Editing a minibinder against kinesin light chain

The target was kinesin light chain from Branchiostoma, possibly a single domain of it: MRLIIYGENTAHPDIASSLTEFGNACIHHGDHKNAVSYHEQSLQMKRTIYGENTAHPDIASTLNNLGGAWGNLGDHKKTVSYHEQSLQMMRTIYGENTAHPVIATSLNNLGIACFDLGDHKKAVSYLQESLQMKLAIYGEDTF

The starting binder, a minibinder of 71 residues, was: SKSKKEQIIEALRKVGFSEETVDYFENLLNSAKSPELFKEAMDIIAELLEREIEKKDYDPEKVEELKKLLQ

Every structure and outcome here was computed rather than measured, so each statement about binding is a prediction.

1. We began with two edits in the binder's third helix, Glu36 to Leu and Leu48 to Val. Glu36 sat near a like charge, the target's Glu140, while Leu48 rested against the target's Ile112 and Phe115. Against the incumbent, here the starting design, this mutant lost heavily on predicted affinity. Leu36 found no lasting partner, and Val48 kept Phe115 but lost Ile112. The shorter valine may have covered that hydrophobic patch too thinly, outweighing any relief from charge repulsion.

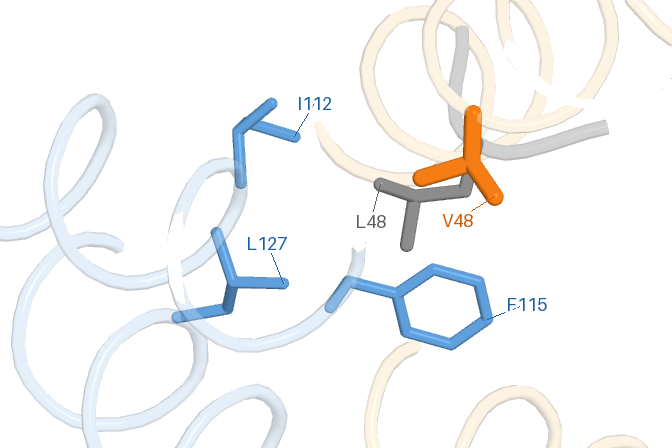
Leu48 to Val near the target's Ile112, Phe115 and Leu127, with the old side chain gray, the new one orange and target residues blue. In every panel, a dashed line is a polar contact in that particular model; the text counts only contacts that most of the models share.

2. Next came Thr21 to His, in the second helix, and Ser34 to Tyr, in the following loop. Thr21 hydrogen-bonded to the target's His120, and Ser34 lay against its Glu140 and Asp141. Computationally, this mutant bound very unfavorably compared with the incumbent. It could not be placed reliably on the target, so we could only guess that a ring was too bulky where a small hydroxyl side chain had been.

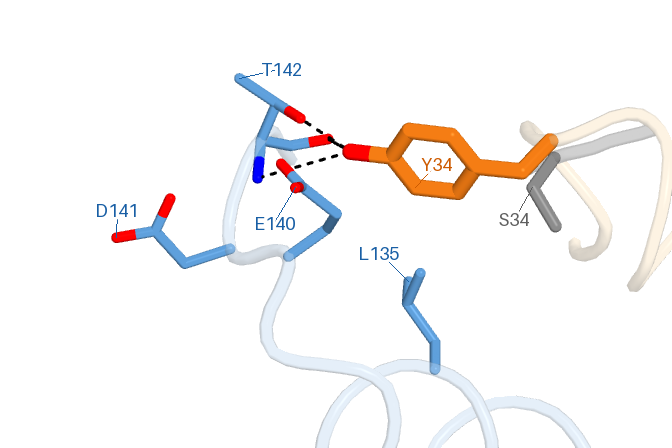
Ser34 to Tyr, with the target's Leu135, Glu140, Asp141 and Thr142.

3. This mutant combined Phe25 to Met and Arg51 to Lys. Phe25, in the second helix, touched the target's Phe115; Arg51, in the third, leaned on its Ile112 and formed a salt bridge with Asp116. The predicted verdict was binding much weakened relative to the incumbent. Yet both new residues kept the old partners, salt bridge included, so the contacts did not explain the drop. Phenylalanine's ring or arginine's broad charged group may have supplied something that a similar residue could not.

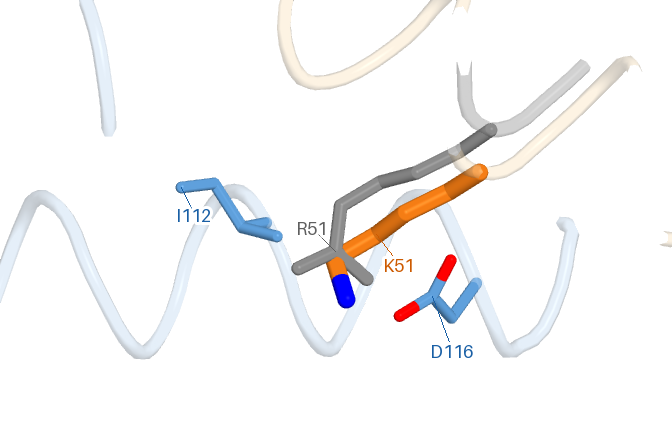
Arg51 to Lys, with the target's Ile112 and Asp116.

4. Then we had Leu28 to Arg and Glu40 to Gln. Leu28, in the second helix, nestled against the target's Leu127, Gln128 and Leu131. Glu40, in the third, touched Leu131 and made a salt bridge with the target's Lys134. Following these edits, predicted binding was sharply reduced, and no trustworthy arrangement of the complex emerged. Putting a charge among leucines and neutralizing a salt bridge were both plausible causes.

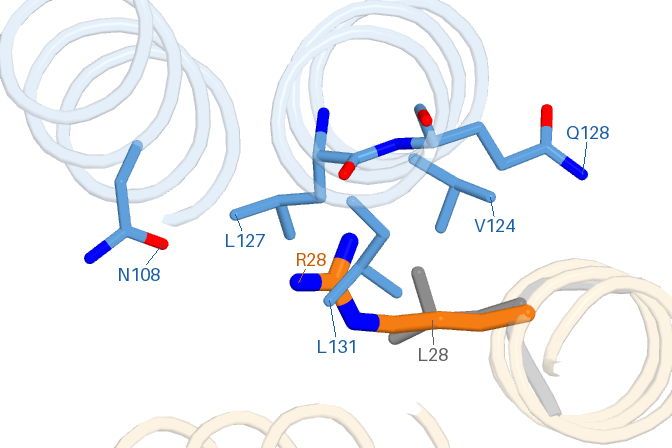
Leu28 to Arg, laid onto the earlier design's pose, with the target's Val124, Leu127, Gln128 and Leu131.

5. The next edits were Tyr24 to Met and Glu54 to Ala. Tyr24, in the second helix, lay against the target's His120, Lys121 and Val124; Glu54, in the third, had no regular contact. This mutant was predicted to bind more tightly than the incumbent and took its place, carrying both edits forward. Met24 kept His120 and Val124, left Lys121, and reached Phe115 and Ala123. The binder's Glu20 now met His120, while Thr21 lost its hydrogen bond there. Flexible methionine probably suited this largely nonpolar recess, though Ala54, still without a contact, could have helped by favoring the helix.

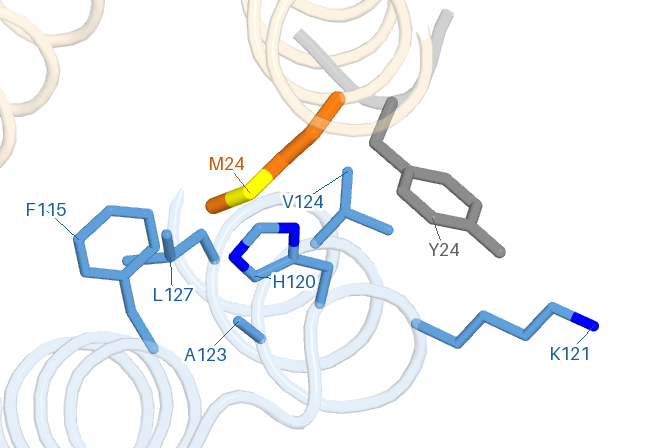
Tyr24 to Met, with the target's Phe115, His120, Lys121, Ala123 and Val124.

6. On that background came Glu40 to Ser and Arg51 to Leu. The old residues formed salt bridges with the target's Lys134 and Asp116, respectively, and Arg51 also touched Ile112. Swapping in this pair left a far weaker predicted binder, whose position on the target was uncertain. Neither replacement carried a charge, so the likely cost was the loss of both bridges, which may have helped align the third helix.

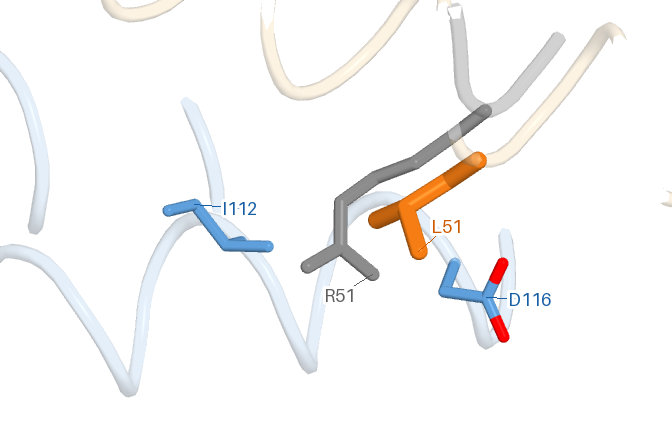
Arg51 to Leu, with the target's Ile112 and Asp116.

7. Staying in that helix, we turned to Ile44 to Val and Glu52 to Trp. Ile44 sat on the target's Leu127, and Glu52 only brushed its Phe115. Against the incumbent, the mutant lost by a wide margin on predicted affinity. Without a dependable model of the complex, the cause stayed open: valine may have left a gap over Leu127, or tryptophan may have crowded Phe115.

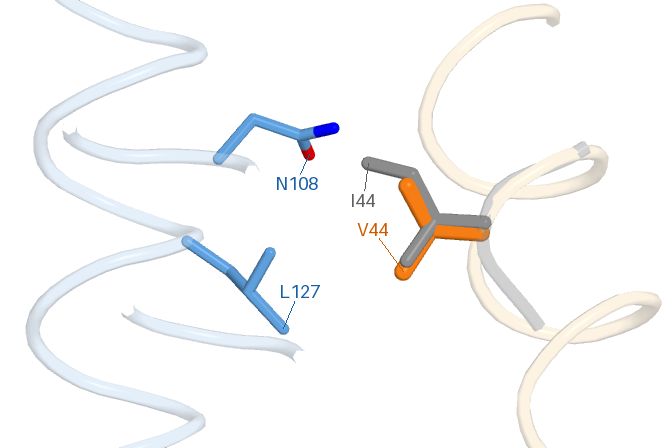
Ile44 to Val, with the target's Asn108 and Leu127.

8. Here the edits were Asn27 to Tyr and Glu40 to Met. Asn27, in the second helix, made a hydrogen bond involving the backbone with the target's Gln128, and Glu40 paired with Lys134. In the computation, this mutant compared very unfavorably with the incumbent. Tyr27 lay against Val124 and Gln128, and Met40 against Leu131 and Lys134, but the hydrogen bond and salt bridge were gone. Extra nonpolar contact apparently could not pay for those polar interactions.

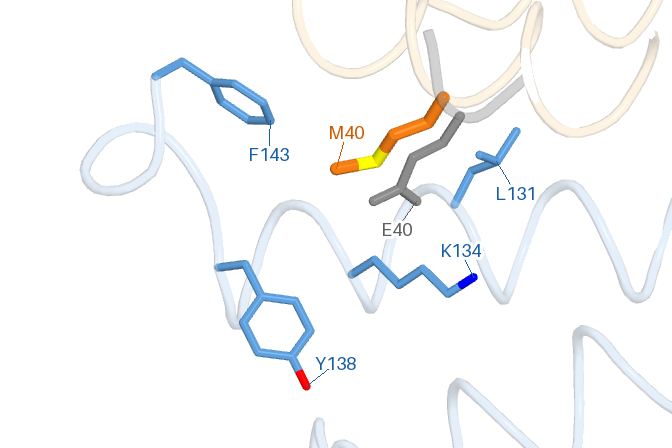
Glu40 to Met, with the target's Leu131, Lys134, Tyr138 and Phe143.

9. This mutant paired Met24 to Phe with Leu37 to Met. Met24 touched the target's Phe115, His120, Ala123 and Val124, while Leu37, early in the third helix, touched its Leu135. The prediction was for weakened binding relative to the incumbent. Phe24 kept its partners and added Leu127, and Met37 added Leu131, so the contacts alone did not account for the result. A rigid ring may have fitted position 24 less comfortably than methionine, in keeping with the earlier move away from tyrosine.

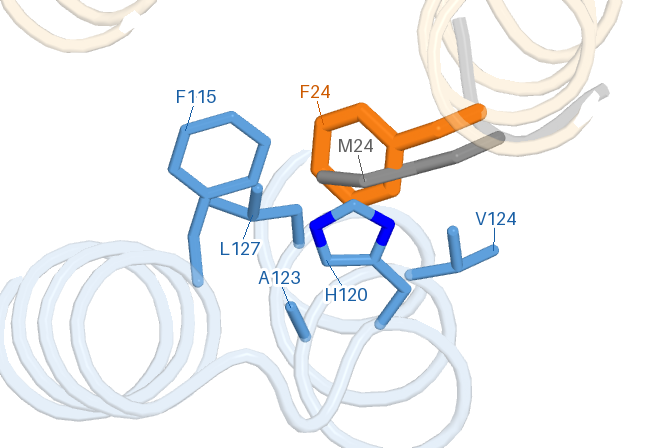
Met24 to Phe, with the target's Phe115, His120, Ala123, Val124 and Leu127.

10. Next were Asn27 to Trp and Glu40 to Gln, at the positions that held the hydrogen bond to the target's Gln128 and the salt bridge to its Lys134. After these edits, modelled binding was greatly reduced. Trp27 rested on Val124 without the hydrogen bond, and Gln40 merely grazed Leu131 and Lys134. Glutamine has nearly glutamate's shape, which suggested that charge mattered at position 40, although the tryptophan could have shared the blame.

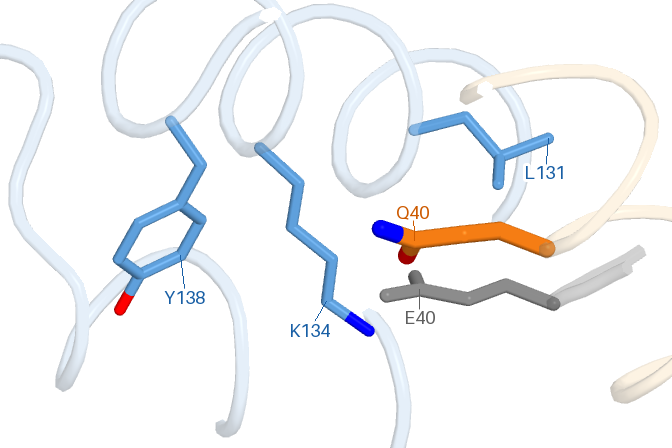
Glu40 to Gln, with the target's Leu131, Lys134 and Tyr138.

11. Then came Ser31 to Leu and Glu40 to Tyr. Ser31, late in the second helix, lightly touched the target's Gln128 and Leu131, and Glu40 was bridged to Lys134. This mutant was expected to bind much less tightly than the incumbent. Leu31 settled against Gln128 and Tyr40 against Lys134, while the binder's Lys33 lost contact with the target's Leu135. A ring beside the lysine was probably a poor substitute for an opposite charge.

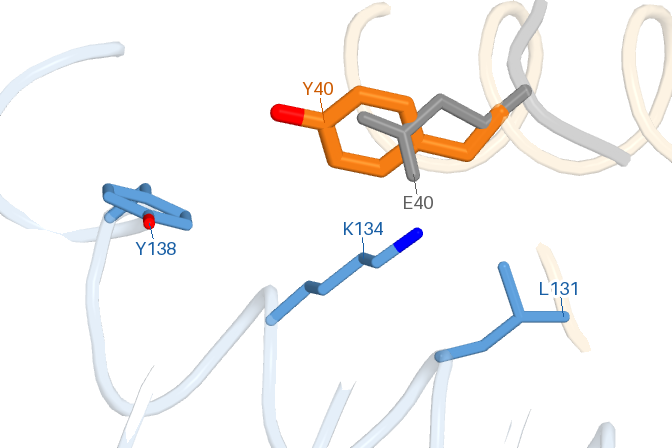
Glu40 to Tyr, with the target's Leu131, Lys134 and Tyr138.

12. The following mutant had Leu12 to Ala and Leu37 to Ile. Leu12, in the first helix, made no persistent contact with the target, and Leu37 touched its Leu135. Swapping these in gave a stronger predicted binder, which became the incumbent with both edits retained. Ile37 now met Leu131 and Lys134 as well as Leu135, and the binder's Ile44 also reached Leu131. Isoleucine branches closer to the backbone than leucine, which may have seated the helix more snugly. Ala12 stayed off the interface, but an indirect effect through the fold remained possible.

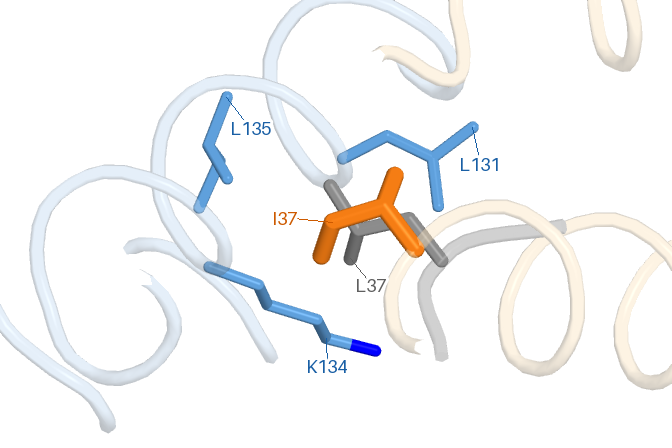
Leu37 to Ile, with the target's Leu131, Lys134 and Leu135.

13. From there we took Glu20 to Thr and Glu40 to Leu. Glu20, in the second helix, lay against the target's His120, and Glu40 still paired with Lys134. On predicted affinity, the mutant lost badly to the incumbent. Thr20 stayed on His120, but Leu40 scarcely reached Leu131 or Lys134, and the binder's Ser31 slipped off the target's Gln128. The missing salt bridge was again the likelier explanation.

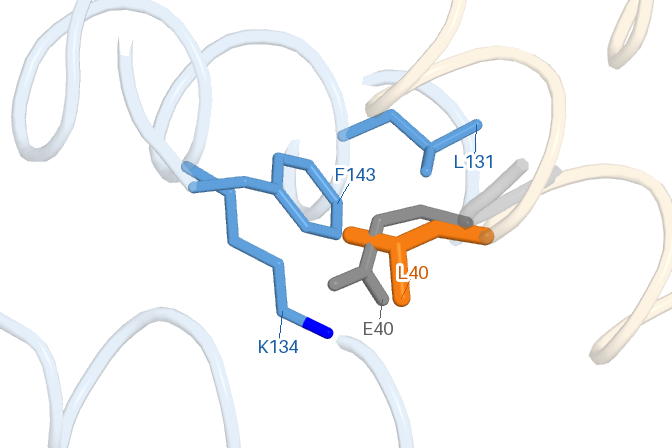
Glu40 to Leu, with the target's Leu131, Lys134 and Phe143.

14. This mutant carried Glu20 to Arg and Glu36 to Ala. Glu20 touched the target's His120, whereas Glu36 had no consistent partner. Computationally, it bound comparably to the incumbent, so neither edit was kept. Arg20 remained against His120, the binder's Thr21 regained its hydrogen bond to that histidine, and Ala36 made no lasting contact. Unless the edits offset each other, neither position seemed to need a negative charge.

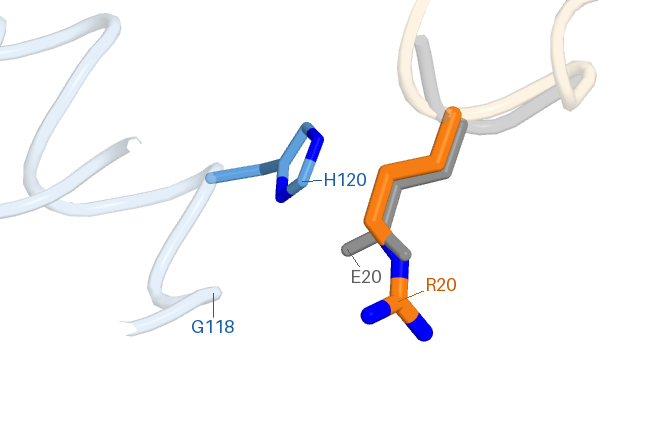
Glu20 to Arg, with the target's Gly118 and His120.

15. Back in the third helix, the edits were Glu40 to Thr and Glu47 to Pro. Glu40 bridged to the target's Lys134, and Glu47 leaned on its Ile112. The computed verdict was binding severely weakened relative to the incumbent. Thr40 touched Leu131 but not Lys134, and Pro47 lost Ile112. Beyond the broken salt bridge, proline lacks the backbone hydrogen that a helix relies on and may have distorted this one.

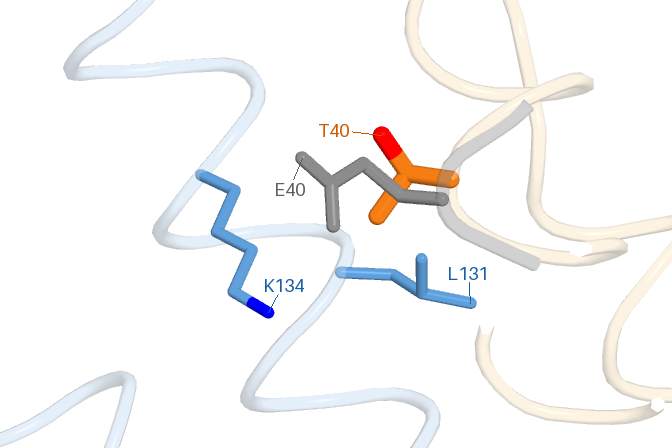
Glu40 to Thr, with the target's Leu131 and Lys134.

16. Next came Glu20 to Tyr and Ile37 to Leu, the latter restoring the starting residue. Glu20 rested on the target's His120, and Ile37 on its Leu131, Lys134 and Leu135. With these edits, predicted binding fell steeply. Tyr20 only skimmed His120, and Leu37 kept Lys134 and Leu135 but lost Leu131. That fitted a preference for isoleucine at position 37, though the tyrosine may have contributed too.

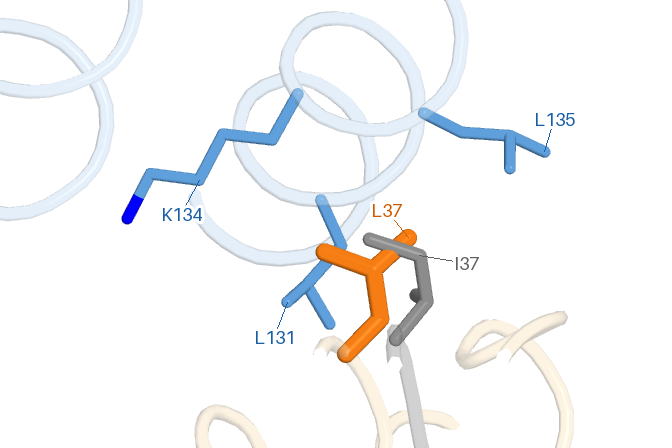
Ile37 to Leu, with the target's Leu131, Lys134 and Leu135.

17. This mutant joined Glu20 to Leu with Leu48 to Val. Glu20 touched the target's His120, and Leu48 its Phe115. It was predicted to bind far less tightly than the incumbent. Both new residues kept those partners, but the binder's Met24 lost His120, a small change for so large a drop. Valine at position 48 had now appeared in both a mutant of the starting design and this one with similar results, hinting that its shorter reach or poorer helix preference was costly.

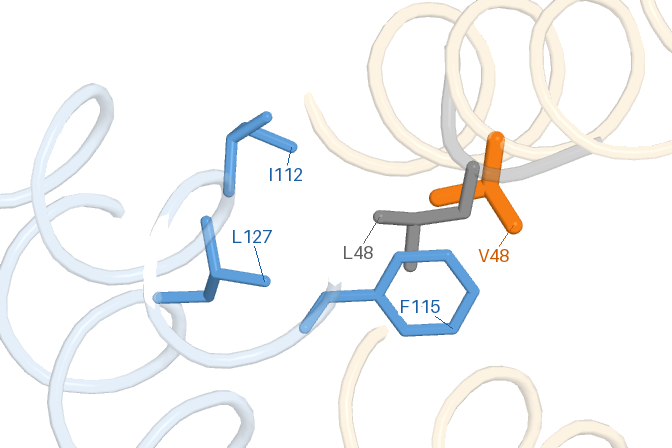
Leu48 to Val, with the target's Ile112, Phe115 and Leu127.

The best design overall was mutant 12, carrying Leu12 to Ala, Tyr24 to Met, Leu37 to Ile and Glu54 to Ala. It had a confidently modelled interface and was predicted to bind far better than the start.

Its sequence was: SKSKKEQIIEAARKVGFSEETVDMFENLLNSAKSPEIFKEAMDIIAELLEREIAKKDYDPEKVEELKKLLQ

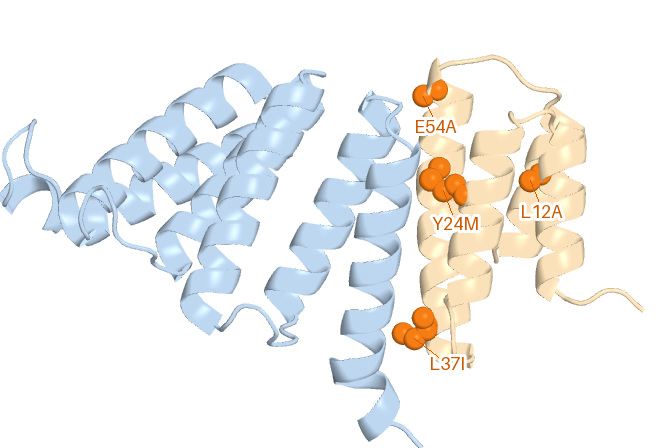
The whole final complex, with the target pale blue, the binder pale orange and side chains that differ from the start as orange spheres.

So what did this target want from a binder? Edits always came in pairs, so each preference was an inference. The predictions favored two helices laying well-fitted nonpolar side chains along the target's helical surface: flexible Met24 against the target's Phe115, His120, Ala123 and Val124; Leu28 against its Leu127; branched Ile37 against Leu131, Lys134 and Leu135; Ile44 against Leu127 and Leu131; and Leu48 against Phe115.

Around those, they favored an acid at binder position 40 for the target's Lys134, and arginine at 51 for its Asp116 and Ile112. Every mutant that replaced Glu40 was predicted to bind far worse. The binder's small polar Asn27 and Ser31 supplied hydrogen bonds, involving the backbone, to the target's Gln128 and Gln132, while position 20 appeared to accept a long side chain of either charge beside His120.

The predictions argued against removing the salt bridges, shortening binder positions 44 or 48 to valine, putting a charge at 28 or proline at 47, and adding bulky rings at 24 or 27. Touching more of the target did not by itself improve predicted binding; shape and charge apparently had to match as well.